The target is a bacterial DUF4325 domain-containing protein.

Target sequence: MFGFNKMVIELKKIGTTLISRQTGKEAFLAIQPILQNLKSDEKVEIDFEGVMTFSPSWGAEFLMPLFKKYGQNLILKNTHNGSVQSTLEFLEQIENIKFKK

Starting nanobody, numbered sequentially along the chain: QVQLQESGGGLVQAGGSLRLSCAASGRTSSIQVVGWYRQAPGKEREFVATIYIHGYTDYADSVKGRFTISRDNAKNTVYLQMNSLKPEDTAVYYCAANEKIIILKIARKVSGWDYWGQGTQVTVSS

The predicted pose of the binder on its target:
Amino acid sequence: MFGFNKMVIELKKIGTTLISRQTGKEAFLAIQPILQNLKSDEKVEIDFEGVMTFSPSWGAEFLMPLFKKYGQNLILKNTHNGSVQSTLEFLEQIENIKFKK
Amino acid sequence: QVQLQESGGGLVQAGGSLRLSCAASGRTSSIQVVGWYRQAPGKEREFVATIYIHGYTDYADSVKGRFTISRDNAKNTVYLQMNSLKPEDTAVYYCAANEKIIILKIARKVSGWDYWGQGTQVTVSS
């Protein structure tokens, strides 16, 4: 029980419309206790399946701190939705980074 | 898929103890969070406790200090140790599991969980 090679965070259970800066920050803070004992070689996957709207403000508060902490161990899955793609491209441009997919 | 089977329920006097077990089968290595819920007659199913991958735990206020959630990964089993039992703890106890992490707010809601056991009856007499 409990496979330890990765943790998978399902965004659609947080919400399908991920817009405000405030709720993005709340989501980031809400997962911190769950992630605090993650091993250095383990992956954190963010699953975008079912997300309909994903704003730059929400993404900046949720994804950027995760990227800063986990770097190449942060993996984004199921990012084909147009709103998701547009926001990810924007964040990659303004932060001069590349998310791993 | 994942199947869950609760056991360890029964009749106990107030102040007594019970240990519930939730045995998982199927794709058990994919489970990342397990929780316990209970449902008293005429009431909605309510959150009791959650255990996450890497050991983080959360409890309902009504059971803090009396109940302890734990796990044995080798046996694919999660436990609920229930001490200082009260008549108001009488309920059917259910275990639930997800293959993906759910945040604490969602783990406290029935709708947050994908897999459920059949339940085990706990009856606490005065």

All structures and outcomes described here are computed predictions, and none comes from an experiment.

The first variant, p.Asp114Ser in CDR3, is predicted to diminish binding greatly. In the starting design, Asp114 forms a salt bridge with the target's Lys13 while lying near the like-charged Glu10. Serine removes both the attraction and the repulsion, and the variant cannot be placed reliably on the target. The salt bridge seems to matter more, and the starting design remains the incumbent.

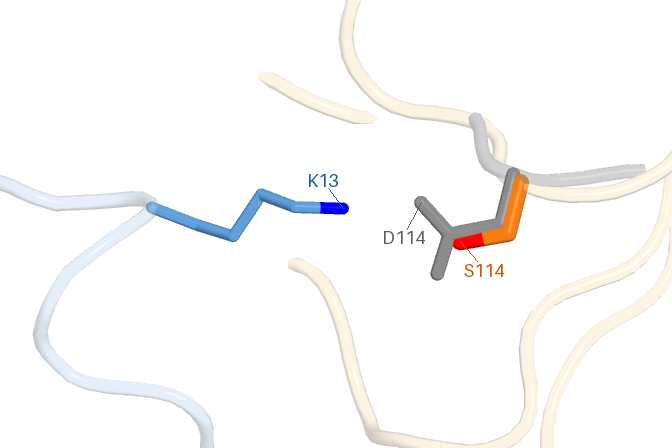
The p.Asp114Ser site with target Lys13, showing the old side chain in gray, the new one in orange and the target in blue. These views use one predicted model apiece and draw its polar contacts as dashes; the text goes by what most predictions agree on, which may be fewer bonds.

With p.Ile102Tyr, also in CDR3, predicted binding is far weaker. Ile102 rests against the target's Lys13, whereas the tyrosine variant has no dependable docked structure. The aromatic ring may be too bulky here, and isoleucine stays.

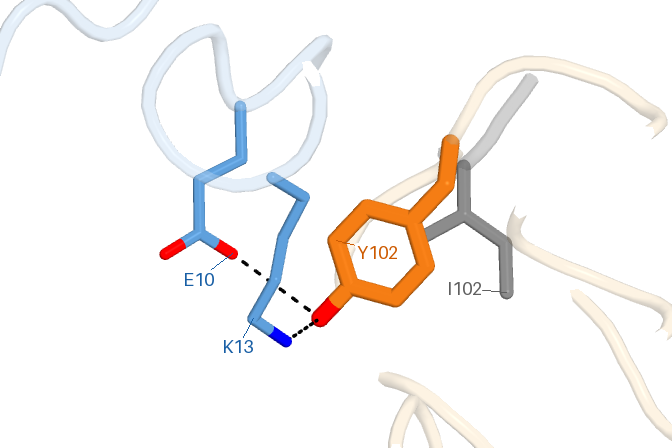
The p.Ile102Tyr site with target Glu10 and Lys13.

In CDR1, p.Gln32Lys is predicted to destabilize the complex severely. Gln32 hydrogen-bonds to the backbone of the target's Lys6 and Val8 and lies against Met7. An amide can both donate and accept hydrogen bonds, while lysine's amine only donates, which may explain why no convincing binding mode emerges. Glutamine is kept.

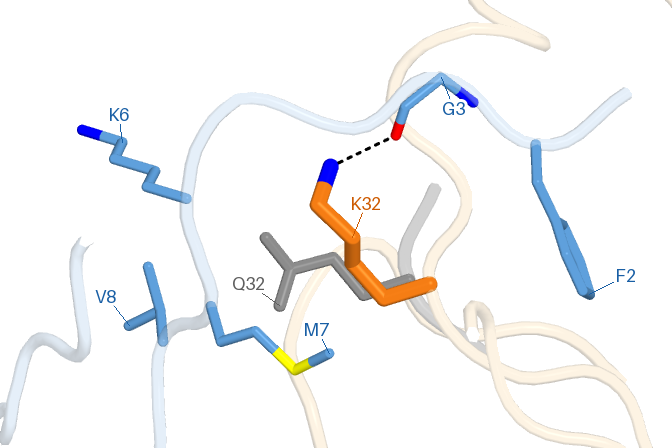
The p.Gln32Lys site with target Phe2, Gly3, Lys6, Met7 and Val8.

Pairing p.Gln32Lys with p.Leu104Arg in CDR3 has a strongly negative predicted effect. Besides losing the amide, this variant puts a charge where Leu104 touches the target's hydrophobic Ile34, and its placement is uncertain. Since p.Gln32Lys fares so poorly alone, the arginine cannot be judged. Neither is retained.

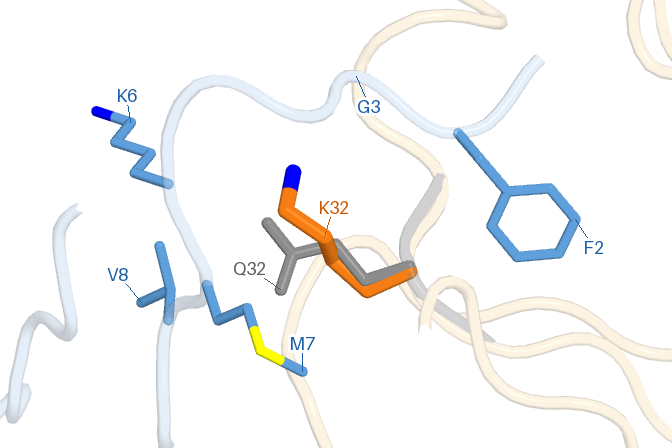
The p.Gln32Lys site of this variant, overlaid on the earlier design's pose, with target Phe2, Gly3, Lys6, Met7 and Val8.

The CDR3 substitution p.Lys100Gly is predicted to boost binding. Lys100 lies against the target's Val8 and Glu10 and forms a salt bridge with Asp47; glycine only grazes the first two. Elsewhere, binder Asn98 gains a hydrogen bond to target Glu10 and binder Ile31 reaches target Phe2, while the binder's Ile103, Leu104 and Ile106 lose some packing. Glycine's flexibility may let this version of the loop settle more favorably. The variant becomes the incumbent.

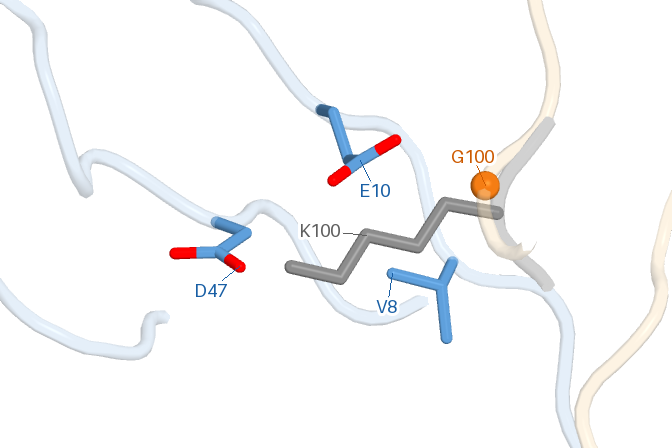
The p.Lys100Gly site with target Val8, Glu10 and Asp47.

Together, p.Ile31Trp and p.Gln32Lys in CDR1 are predicted to be very harmful. In the incumbent, Ile31 contacts the target's Met1 and Phe2, and Gln32 contacts Met7 and Val8, bonding to the latter's backbone. The variant yields no trustworthy pose, and tryptophan's effect cannot be separated from lysine's. Both are dropped.

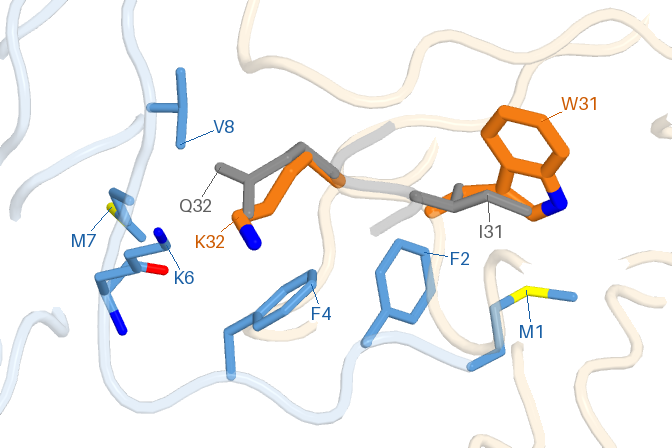
The p.Ile31Trp and p.Gln32Lys sites, overlaid on the earlier design's pose, with target Met1, Phe2, Phe4, Lys6, Met7 and Val8.

For p.Gln32Gly, predicted binding is much weaker. Glycine has no side chain to pack against the target's Met7 and Val8 or bond to that strand, and no reliable complex results. This suggests that losing glutamine is costly even when no charge is introduced. The incumbent stands.

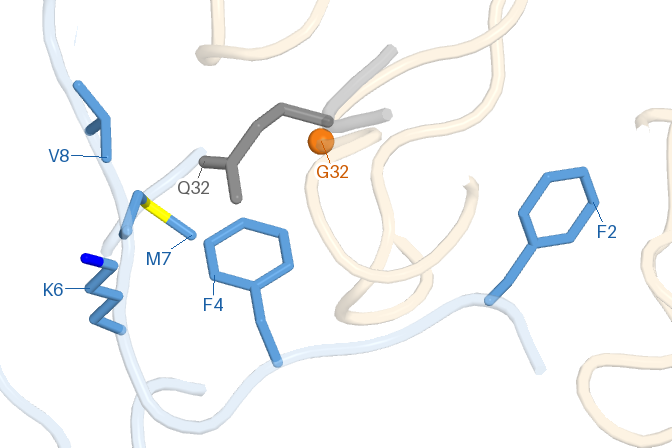
The p.Gln32Gly site with target Phe2, Phe4, Lys6, Met7 and Val8.

Further along CDR1, p.Val34Leu is predicted to be harmless but no real help. Both side chains touch the target's Phe2. Nearby contacts are traded: the binder's Ala24 and Asn76 gain packing with Phe2, for example, while its Ile31 loses target Met1. These shifts apparently cancel, and valine stays.

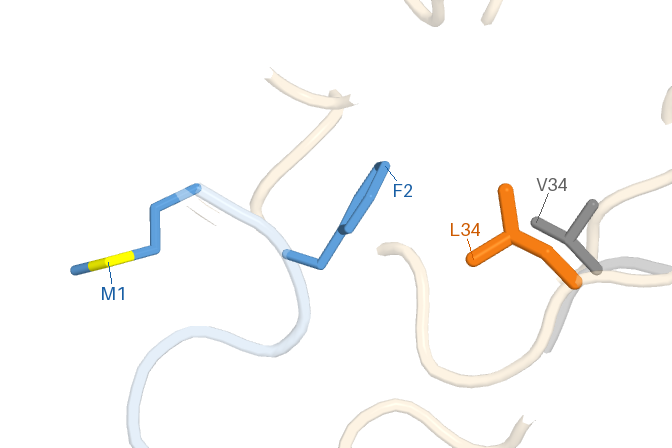
The p.Val34Leu site with target Met1 and Phe2.

The substitution p.Ile31Tyr is predicted to diminish binding. Tyrosine keeps contact with the target's Met1 and adds a backbone hydrogen bond to it, but gives up Phe2. Framework Asn73 loses its hold on Met1, and binder Asn98 its bond to target Glu10. The larger ring may shift the target's N-terminus, and it is not adopted.

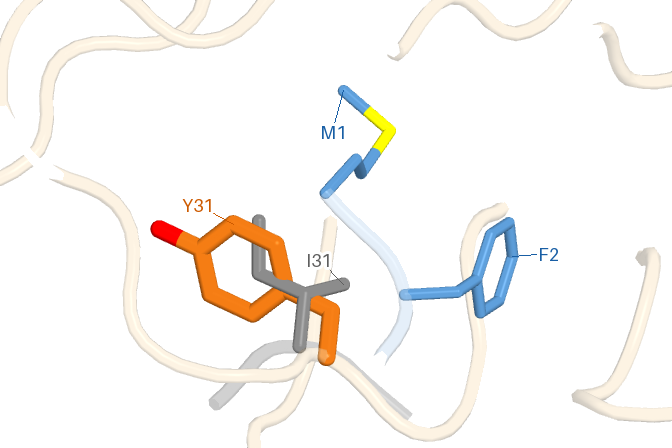
The p.Ile31Tyr site with target Met1 and Phe2.

With p.Val34Met, predicted binding is essentially unchanged. Methionine meets the target's Phe2 as valine does, although some contacts elsewhere disappear, including binder Asn73's backbone bond to target Met1. The position seems to tolerate several hydrophobic shapes, and the incumbent keeps valine.

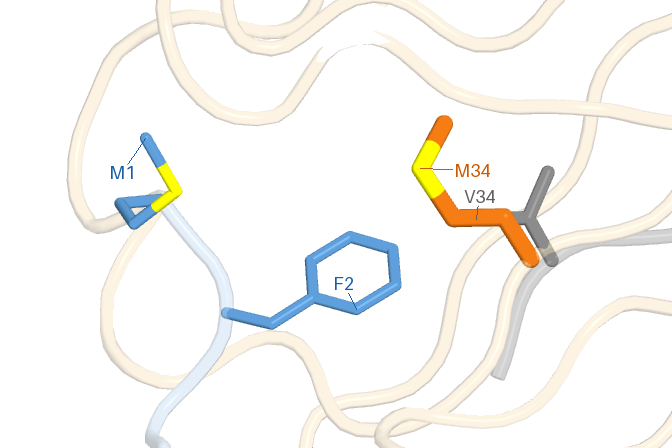
The p.Val34Met site with target Met1 and Phe2.

In CDR3, p.Leu104Pro is predicted to stabilize the complex. The incumbent's Leu104 has no persistent contact with the target, whereas proline sits against Ile34 on a target helix. Its ring offers a compact nonpolar surface and may also stiffen the loop in a useful shape. Pro104 joins Gly100 in the new incumbent.

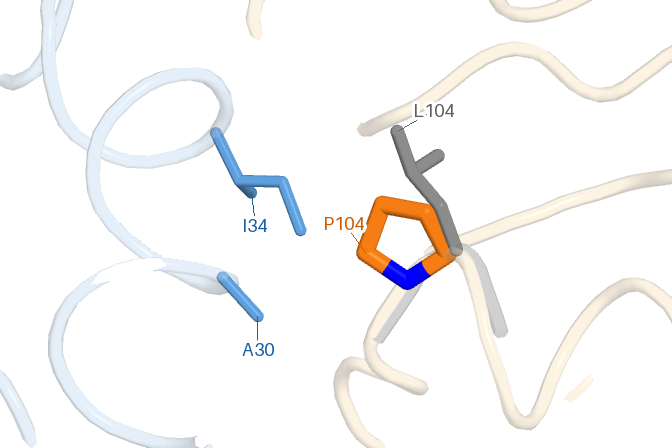
The p.Leu104Pro site with target Ala30 and Ile34.

Combining p.Ser29Lys and p.Gln32Ser in CDR1 is predicted to diminish binding sharply. Lys29 preserves the backbone hydrogen bond with the target's Gly3 but loses serine's contact with Phe4. Ser32 seems too short to reach the target's Lys6, Met7 and Val8 as glutamine does. A new bond from binder Asn98 to target Lys13 evidently does not compensate. Neither substitution is tested alone, and neither is kept.

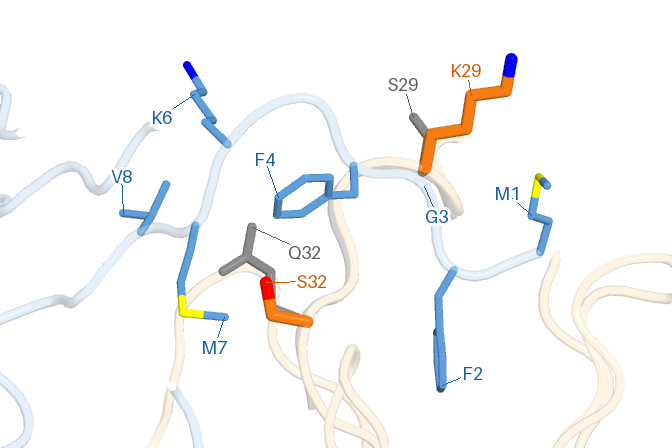
The p.Ser29Lys and p.Gln32Ser sites with target Met1 through Phe4 and Lys6 through Val8.

The predicted effect of p.Gly100Asn is strongly negative. Asparagine packs against the target's Val8 and Glu10, which glycine hardly reaches, and hydrogen-bonds to Glu10. Meanwhile CDR1 gains backbone bonds, but its Ile31 loses packing with target Met1, and its Gln32 with Met7 and Val8. That rearrangement may be the cost, though the contacts do not clearly explain so large a drop. Glycine stays.

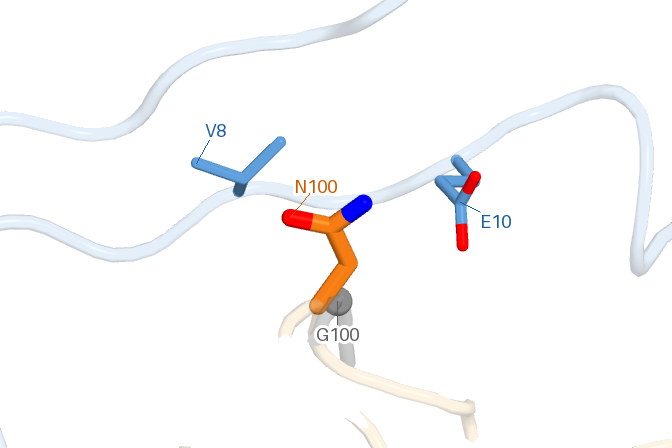
The p.Gly100Asn site with target Val8 and Glu10.

A variant carrying p.Gln32Lys and p.Val34Met is predicted to destabilize the complex greatly. Lys32 only brushes the target, without glutamine's bonds to the Lys6 and Val8 backbone. Met34 touches target Met1 as well as Phe2, but framework Asn76 and Val78 lose contacts with Met1. The earlier single substitutions point to lysine as the likely cause, and the pair is set aside.

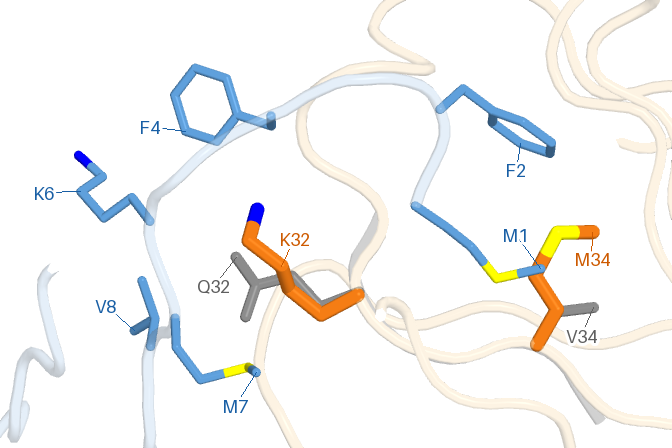
The p.Gln32Lys and p.Val34Met sites with target Met1, Phe2, Phe4, Lys6, Met7 and Val8.

For p.Lys105Arg in CDR3, the predicted effect is about neutral. Neither side chain makes lasting contact with the target and both are positively charged, so the interface probably sees little difference. Lysine is retained.

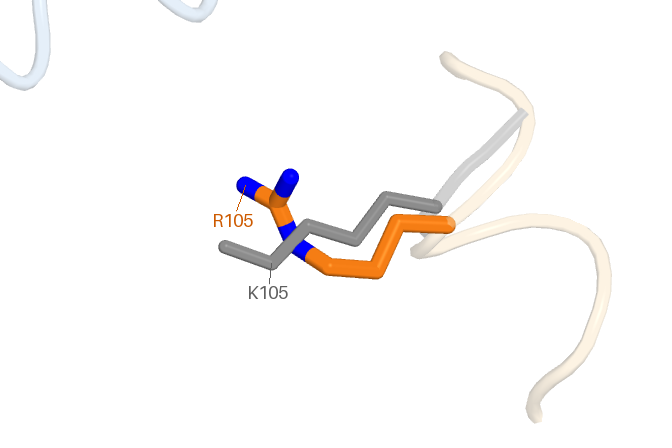
The p.Lys105Arg site, with no target residue near enough to draw.

Together, p.Glu99Leu and p.Gly100Lys in CDR3 are predicted to be helpful. Glu99 only skims the target's Val8, and Leu99 has no regular target partner. Lys100 regains its packing with target Val8 and Glu10 and its salt bridge to Asp47. Binder Ile101 adds a backbone hydrogen bond with Glu10 and Ile102 meets target Lys13, while Asn98's bond to Glu10 and Gln32's packing with Val8 are lost.

Glycine outranks lysine at position 100 when Glu99 and Leu104 are present, so lysine's value may depend on the surrounding loop. Alternatively, Leu99 may supply the gain; no variant separates the two. Both substitutions are carried forward.

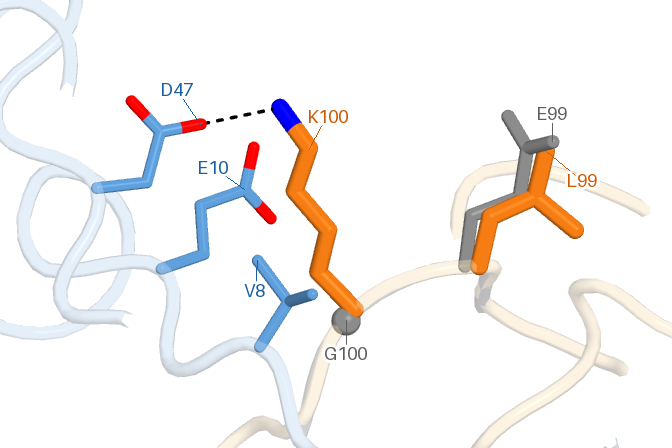
The p.Glu99Leu and p.Gly100Lys sites with target Val8, Glu10 and Asp47.

This last incumbent is the best design overall, with a confidently modelled interface and far stronger predicted binding than the start. Because position 100 returns to lysine, its only net substitutions are p.Glu99Leu and p.Leu104Pro.

Final sequence: QVQLQESGGGLVQAGGSLRLSCAASGRTSSIQVVGWYRQAPGKEREFVATIYIHGYTDYADSVKGRFTISRDNAKNTVYLQMNSLKPEDTAVYYCAANLKIIIPKIARKVSGWDYWGQGTQVTVSS

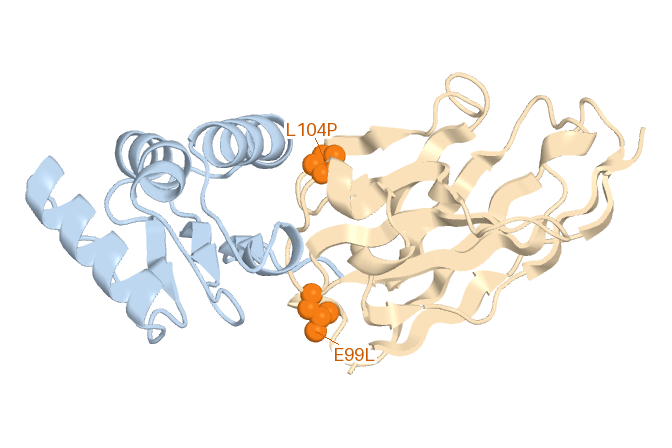
The whole final complex, with the target in pale blue, the binder in pale orange and the side chains that differ from the start as orange spheres.

The predictions favor a binder that holds the target's N-terminus, the strand that follows and the nearby helices. At the N-terminus, the binder's Thr28, Ser29 and Asn73 make backbone hydrogen bonds, while Ile31, Val34, Ile53 and framework residues surround target Met1 and Phe2. Isoleucine is preferred to tyrosine at binder position 31, whereas position 34 accepts valine, leucine or methionine.

Along the strand, the models favor glutamine at binder position 32 to bond with the target backbone, and Ile101 to pair with target Val8 and Glu10. Binder Lys100, which reaches target Asp47, does well alongside Leu99 and Pro104. The target's Lys13 is best served by Ile102 for packing and Asp114 for opposite charge. Its Ile34 is covered by the nonpolar surfaces of binder Tyr52, Tyr56, Ile101 and Pro104, while binder His54 hydrogen-bonds to target Glu42.

The predictions argue against replacing the binder's Gln32, removing the charge at 114, or placing tyrosine at 31 or 102 or asparagine at 100. They also favor judging each substitution across the whole interface, since extra local contacts can accompany weaker predicted binding.